# A nanobody against a GIY-YIG domain protein

The surface this nanobody covers takes in one face of a helix, the edge of a neighbouring strand and the C-terminal end of the target, a GIY-YIG domain-containing protein from Verrucomicrobiota. All structures and binding effects described here are computed predictions, not laboratory measurements.

Target sequence: MASVYILQGTTGRYYIGCTEDIEKRVTRHNSGMVHSTKRIGLPVSLIAYCNVEDMAKARTLEAKLKSWKNSKKALQCIRSFNP

Starting nanobody: QVQLQESGGGLVQAGGSLRLSCAASGHTRRILAMGWFRQAPGKEREFVGAIALIGGFTSYADSVKDRFTISRDNAKNTVYLEMNNLKPEDTAVYYCAAADGSRVSDAAMRRADYWGQGTQVTVSS

Computed backbone of the complex, before any changes:
């Protein structure tokens, strides 16, 4: 099982990612050990996530969401898996 | 929708302890933060504290941070408020709040979409 997630930093900017362990990943982003989340401002907030079968599917969904270049649509999509 | 049910309120002597529970039911998958506010008669609702359900970050009002602890049990969709060294000024109705974002600040939790009906805590001297 894997997750696709969206974070929001203190700058108001969003970050989309995927992981096999959402608890560890959120903790790691807020520790300052992840370069991409430093740029959106710490601390980051988890705005939504969804679970998918495996990392291959998670990476595919992540890439799809990023390709839209539209954080609001990405958020709506992730939330549709958790009605 | 989401329903929040508080329990554990009651009457306690000053210096005593009490544990409140808030169980969430319904469409809880979007809930990412839960927390507590309180309201004494004639006063405005006051932030007590909150916890992010993923990652476990907590925030507390300064007046309570050394005495109160918030914890979570995600399997039960429940958060707890452990109140120690209670004082008469802690007397209030305590409300549970649940939000679809993980920010645990006073301002963020005040905008929570879901609120419980409250449970009375009375601390006698």
């Amino acid at each position: 099982m894997a997750s696709v997630y969206i974070l929001q930093g203190t700058t108001g900017r969003y970050y989309i990612g995927c992981t096999e362990d959402i608890e560890k990943r959120v903790t790691r982003h807020n520790s300052g050990m992840v370069h991409s989340t430093k740029r959106i401002g710490l601390p980051v907030s988890l705005i939504a996530y969804c679970n998918v079968e495996d990392m291959a599917k998670a990476r595919t969904l992540e890439a799809k969401l990023k390709s839209w270049k539209n954080s609001k649509k990405a958020l709506q999509c992730i939330r549709s898996f958790n009605p | 929708q989401v329903q929040l049910q508080e329990s554990g309120g009651g009457l306690v002597q000053a210096g005593g302890s009490l544990r409140l529970s808030c169980a969430a039911s319904g469409h809880t998958r979007r809930i990412l933060a839960m927390g507590w506010f309180r309201q004494a008669p004639g006063k405005e609702r006051e932030f007590v504290g909150a916890i992010a359900l993923i990652g476990g970050f907590t925030s507390y009002a300064d007046s309570v941070k050394d005495r109160f602890t918030i914890s979570r049990d995600n399997a039960k969709n429940t958060v707890y408020l452990e109140m120690n060294n209670l004082k008469p000024e802690d007397t209030a109705v305590y409300y549970c709040a649940a939000a679809d974002g993980s920010r645990v600040s006073d301002a963020a939790m005040r905008r929570a979409d879901y609120w419980g009906q409250g449970t009375q805590v009375t601390v006698s001297s």

Residues are numbered sequentially along each chain, without an antibody numbering scheme. At the start, the binder's CDR2 lies along the target helix that carries I22, E23, V26 and N30. CDR1 and CDR3 meet the target's strand, S45 to Y49, and reach R79 and N82 near its C-terminus. The binder's framework residue R72 forms a salt bridge with target E23. Each variant is made from the best design so far and compared with it.

## 1. S102G

What is your verdict on S102G: a help, a hindrance or neither for predicted binding?

A large help. The binder's S102, in CDR3, rests against target L46 and hydrogen-bonds to its backbone through both side chain and main chain. Glycine keeps only the main-chain bond, while new contacts appear from binder R30 to target N82, F57 to P43, and R103 to I47. Removing the side chain may let the loop settle more comfortably against the strand. S102G is carried forward.

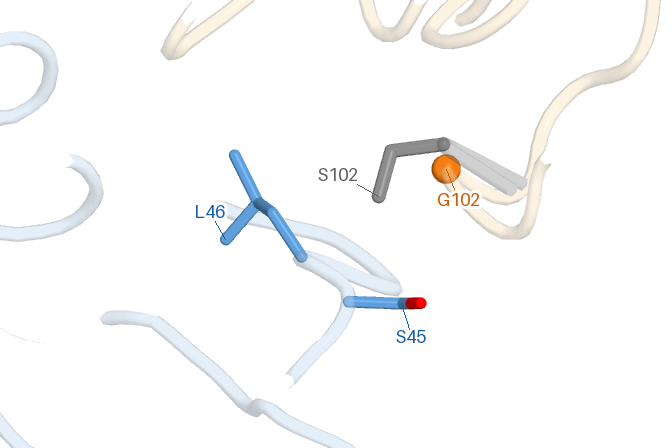
S102G beside target S45 and L46, with the old side chain in gray, the new one in orange and target residues in blue. The close-ups each come from a single predicted structure, whose polar contacts are dashed; the text counts only contacts that most of the models share.

## 2. L32M

Can you tell me if L32M is expected to compromise binding?

Yes, severely. In CDR1, the binder's L32 lies against the target's L46, I47 and Y49, a largely hydrophobic stretch of strand. Methionine still reaches L46 and Y49 but loses I47. It is also hydrophobic, but its slimmer, more flexible chain probably fills this space less well. Leucine stays.

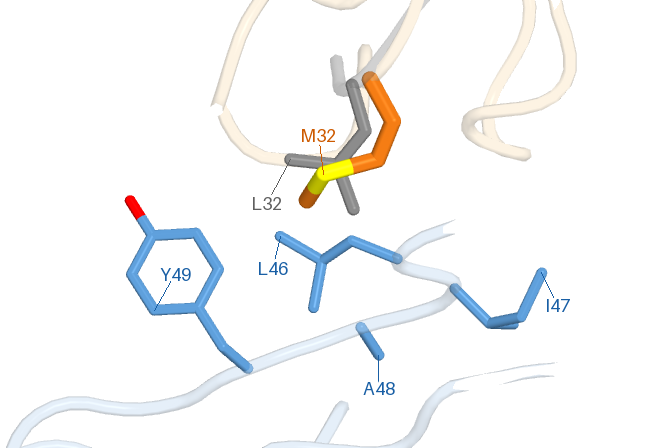
L32M with target L46, I47, A48 and Y49.

## 3. G102H

Could you check whether G102H gives the target a stronger predicted partner than the best design so far?

No, a much weaker one. The binder's G102 makes a main-chain hydrogen bond with target L46, and with histidine here the binder can no longer be placed reliably. A ring probably has no room where the two backbones come so close. Glycine stays.

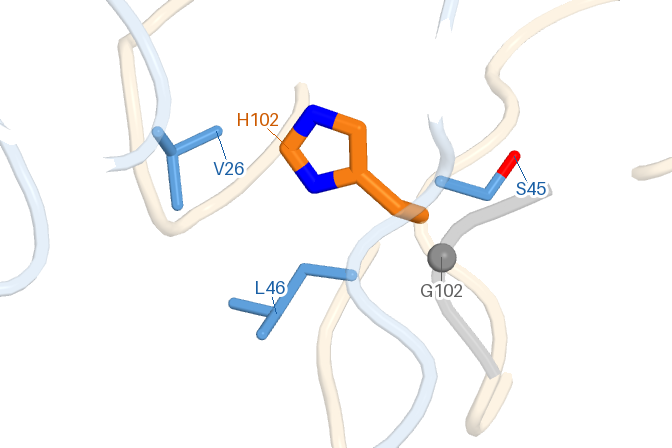
G102H with target V26, S45 and L46.

## 4. H27L/I54T

Does H27L/I54T outperform the best design so far in modelled binding?

No, it underperforms. The binder's position 27, in CDR1, has no lasting target contact with either side chain. Its I54, in CDR2, spans the target's helix and strand, touching I22, E23, V26, L46 and Y49. The smaller, more polar threonine loses E23 and Y49, although binder R29 now meets Y49. Poorer coverage of this patch is a plausible cause, but the two edits cannot be separated. Neither is kept.

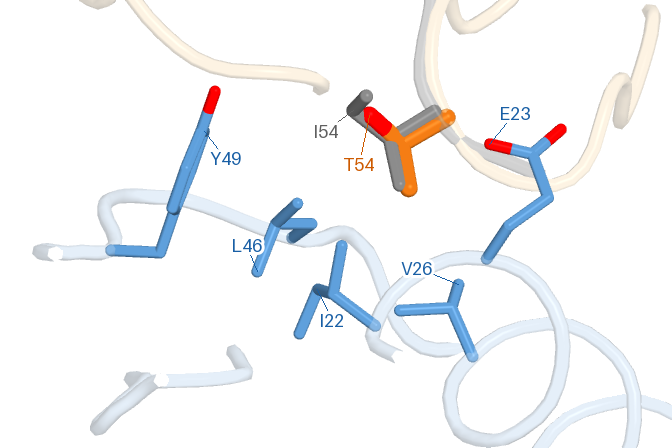
I54T with target I22, E23, V26, L46 and Y49.

## 5. L32F

Would you call L32F a help, a hindrance or neither for predicted binding?

A major hindrance. Leucine at binder position 32 fits against target L46, I47 and Y49, whereas phenylalanine leaves the complex without a dependable arrangement. Together with methionine, this suggests that being hydrophobic is not enough and that shape matters. The edit is dropped.

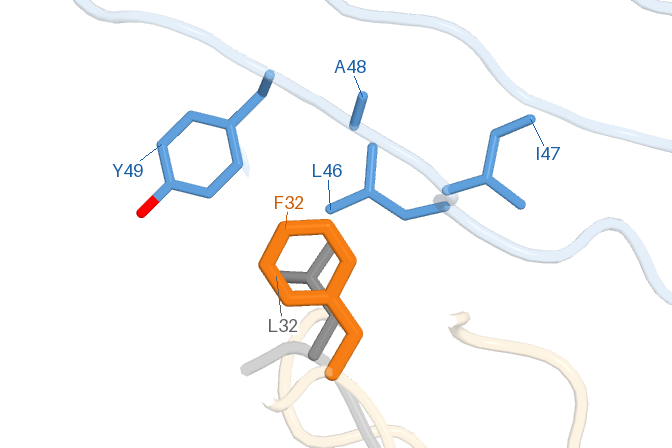
L32F with target L46, I47, A48 and Y49.

## 6. R29W/I54V

Is R29W/I54V predicted to compromise binding?

Yes, badly. In the binder's CDR1, R29 touches target N82; tryptophan meets P83 instead, and the neighbouring R30 also loses N82. Valine at binder position 54, a carbon shorter than isoleucine, keeps target I22, E23, V26 and L46 but not Y49. Either change could be responsible, or both, and neither is carried forward.

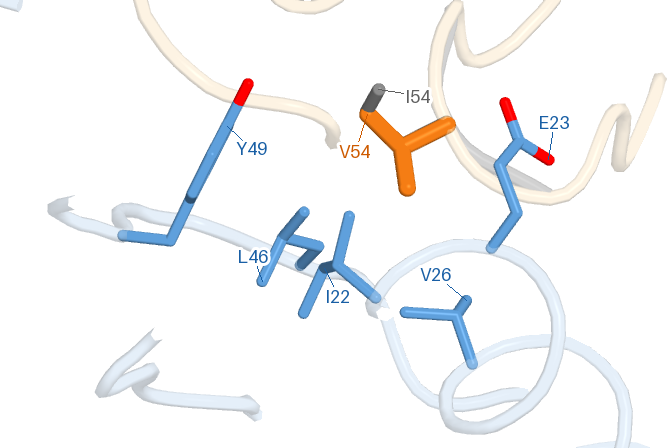
I54V with target I22, E23, V26, L46 and Y49.

## 7. I54Y

Does I54Y give the target a stronger partner in the predictions?

No, a weaker one. Tyrosine at binder position 54 keeps target I22, L46 and Y49 and adds a hydrogen bond to Y49, but gives up isoleucine's contacts with E23 and V26 on the helix. The new bond apparently does not make up for a flat ring fitting less well than a branched aliphatic chain. Isoleucine stays.

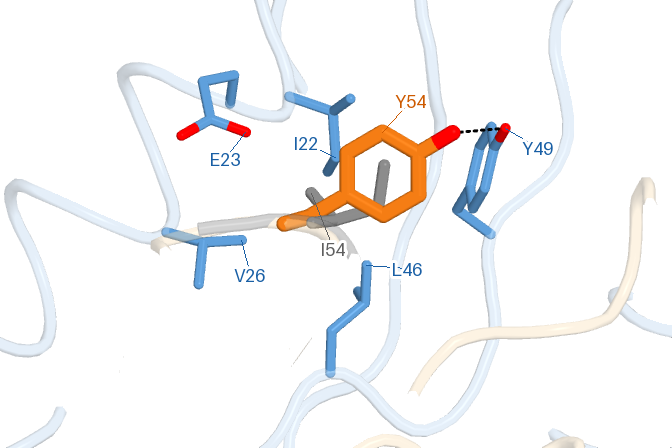
I54Y with target I22, E23, V26, L46 and Y49.

## 8. L32I

Is L32I expected to outperform the best design so far at binding?

No, it falls far short. The binder's contacts from L32 to target L46, I47 and Y49 give way to an uncertain placement of the whole nanobody. Isoleucine has the same atoms as leucine but branches nearer the backbone, so the site appears sensitive even to where the bulk sits. Leucine is retained.

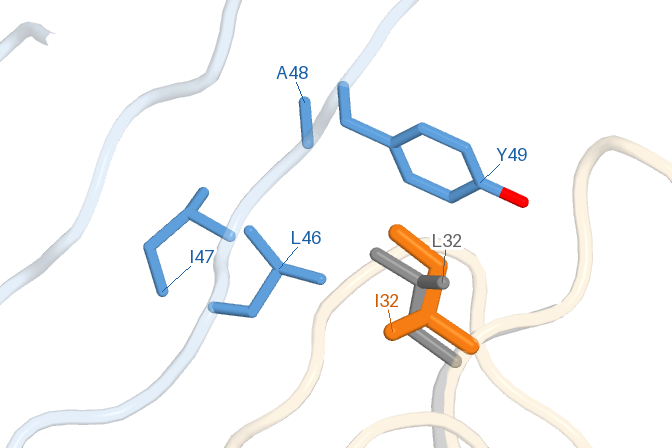
L32I with target L46, I47, A48 and Y49.

## 9. R29S

How would you judge R29S for predicted binding: a help, a hindrance or neither?

Neither, really. The binder's R29 leans on target N82, which serine only grazes, and binder L32 loses its contact with target I47. The long, charged side chain seems to contribute little at this edge. The result also cautions against blaming the lost I47 contact alone for the L32M outcome. With no gain, R29 stays.

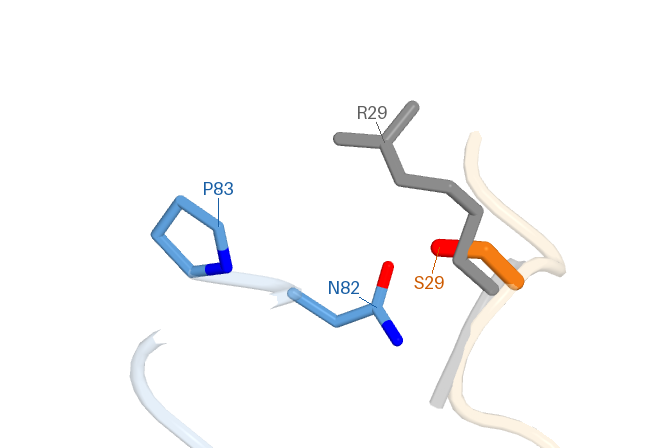
R29S with target N82 and P83.

## 10. G102T

Can you tell me whether G102T compromises modelled binding?

Yes, greatly. With threonine replacing the binder glycine that hydrogen-bonds to the backbone of target L46, no trustworthy binding arrangement emerges. Serine, histidine and threonine all fare worse than glycine, suggesting that this spot needs either the absence of a side chain or glycine's backbone freedom. G102 stays.

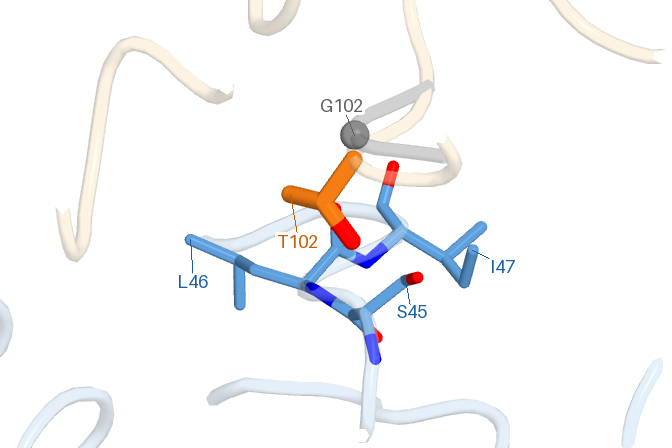
G102T laid onto the earlier design's pose, with target S45, L46 and I47.

## 11. I54S

Could you check whether I54S makes a stronger predicted partner for the target?

No, a far weaker one. The binder's I54 covers target I22, E23, V26, L46 and Y49, and with serine the binder's position becomes uncertain. A small, polar side chain presumably leaves this mostly hydrophobic patch unfilled. The edit is not kept.

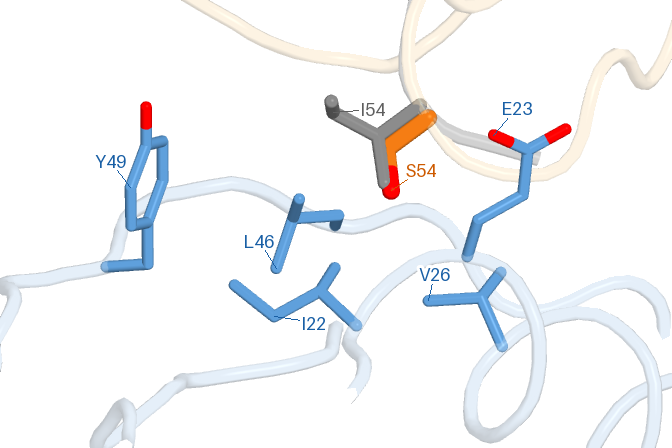
I54S with target I22, E23, V26, L46 and Y49.

## 12. D100H/R103N

Does D100H/R103N outperform the best design so far in computed binding?

Yes, it outperforms. Both edits are in the binder's CDR3. D100 forms a salt bridge with target R79, while histidine only brushes I47. R103 hydrogen-bonds to target Q8 and lies against S45 and I47, while asparagine just skims S45.

The contacts do not explain the gain, since they mostly disappear. Burying less charge or changing the loop's shape might help, but neither edit can be credited alone. Both are carried forward.

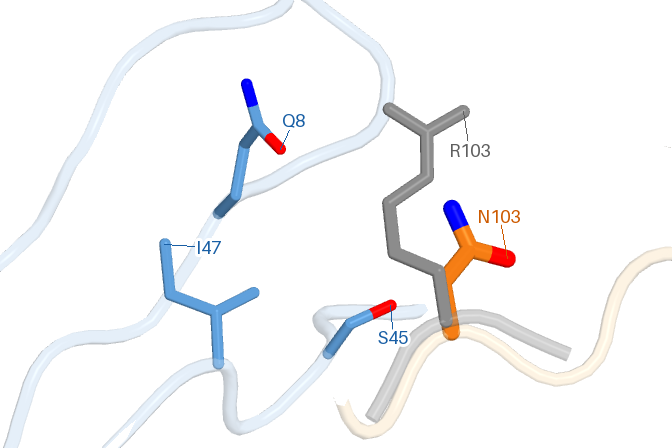
R103N with target Q8, S45 and I47.

## 13. R30D/G101L

What is your verdict on R30D/G101L for predicted binding: a help, a hindrance or neither?

A large hindrance. The binder's R30, in CDR1, hydrogen-bonds to the backbone of target R79 and N82 and rests against N82. Aspartate is shorter, cannot donate such bonds and holds no lasting contact. In CDR3, leucine turns the binder's faint G101 contacts with target L46 and I47 into a firmer one with I47. Losing the arginine may be the cost, though leucine could also disturb the loop. Both edits are dropped.

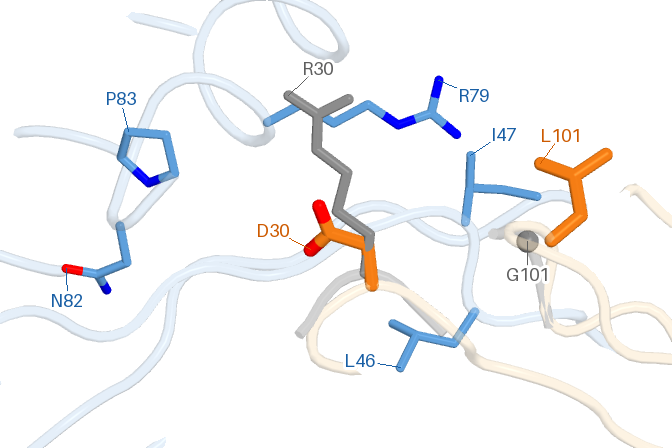
R30D/G101L with target L46, I47, R79, N82 and P83.

## 14. G55Y

Is G55Y expected to compromise binding?

Yes, severely. The binder's G55, in CDR2, hydrogen-bonds through its backbone to target E23. With tyrosine, the complex has no well-defined arrangement. The ring may crowd the helix, or the loop may need a turn that glycine makes most easily. Glycine stays.

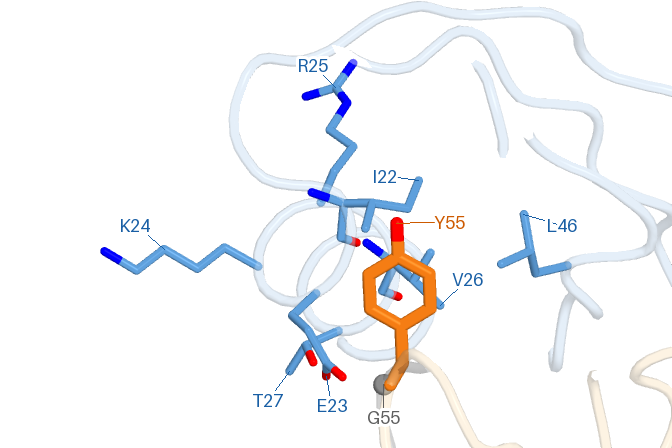
G55Y laid onto the earlier design's pose, with target I22 through T27 and L46.

## 15. I54R

Would I54R give the target a stronger predicted partner than the best design so far?

No, a much weaker one. Arginine replaces the binder isoleucine that bridges the target's helix and strand, and the binder cannot be placed with any certainty. Although the acidic target E23 is nearby, I22, V26 and L46 probably make a poor setting for a long, charged side chain. I54 stays.

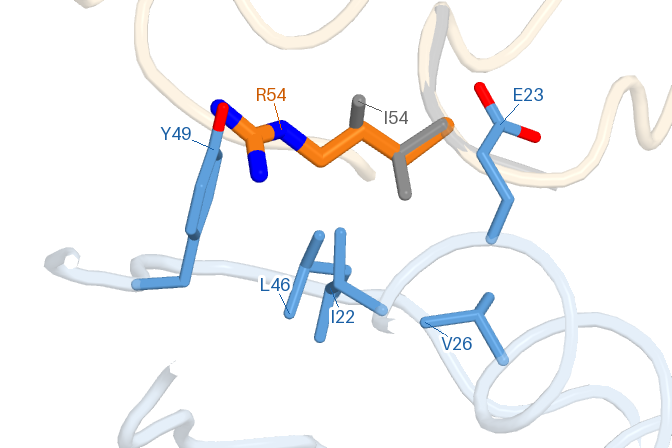
I54R with target I22, E23, V26, L46 and Y49.

## 16. G101N

Does G101N outperform the best design so far in modelled binding?

Yes, it does. The binder's G101 only grazes target L46 and I47, whereas asparagine settles against I47. Meanwhile, binder R30 loses its hydrogen bond to the backbone of target R79 and sits near that residue's like charge. The closer fit to I47 may outweigh these costs. Leucine also reached I47, but its pairing with R30D prevents a direct comparison. G101N is kept.

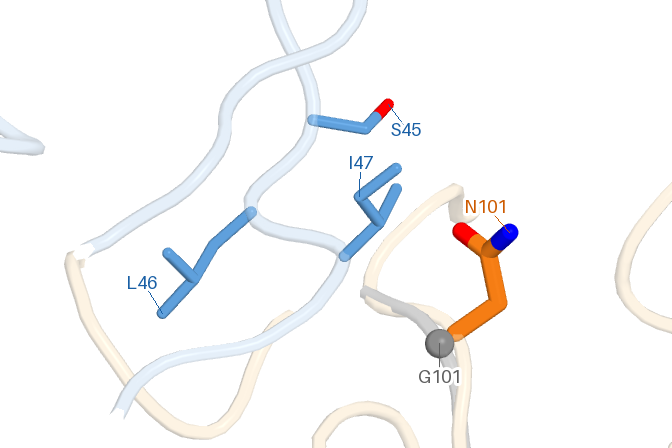
G101N with target S45, L46 and I47.

## What the predictions favor

The best design overall carries D100H/G101N/S102G/R103N, all in CDR3. It is predicted to bind far better than the starting nanobody, and its interface is modelled with confidence.

Final sequence: QVQLQESGGGLVQAGGSLRLSCAASGHTRRILAMGWFRQAPGKEREFVGAIALIGGFTSYADSVKDRFTISRDNAKNTVYLEMNNLKPEDTAVYYCAAAHNGNVSDAAMRRADYWGQGTQVTVSS

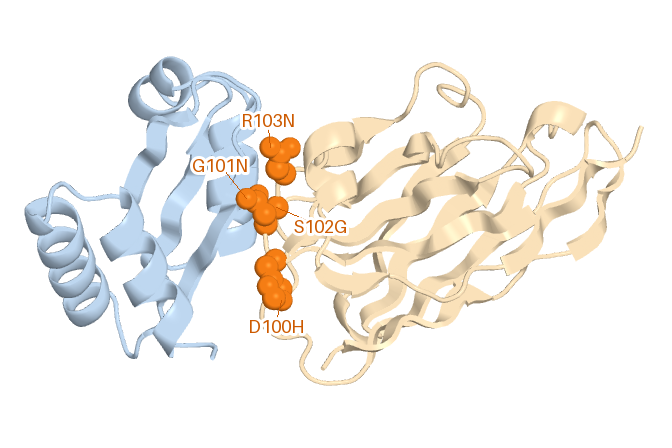
The whole final complex, with the target in pale blue, the binder in pale orange and side chains that differ from the start as orange spheres.

The predictions favor closely fitted aliphatic side chains on the target's hydrophobic surface: leucine at binder position 32 against target L46, I47 and Y49, and isoleucine at 54 against I22, E23, V26 and L46. They favor glycine where the binder's backbone makes the hydrogen bond, at 102 to target L46 and at 55 to target E23. Asparagine at binder position 101 suits the spot beside target I47.

Around this core, binder R30 lies against target R79 and N82 and is best retained, although it was never changed alone. Binder R72 pairs with target E23, F57 meets P43, and H27 hydrogen-bonds to the backbone of P83, but their individual worth is untested. Binder position 29 tolerates serine, and histidine at 100 with asparagine at 103 is preferred to the original charged residues.

The edits to avoid, according to the predictions, are added bulk at binder positions 55 and 102, even conservative swaps at 32, and small polar, aromatic or positively charged replacements at 54.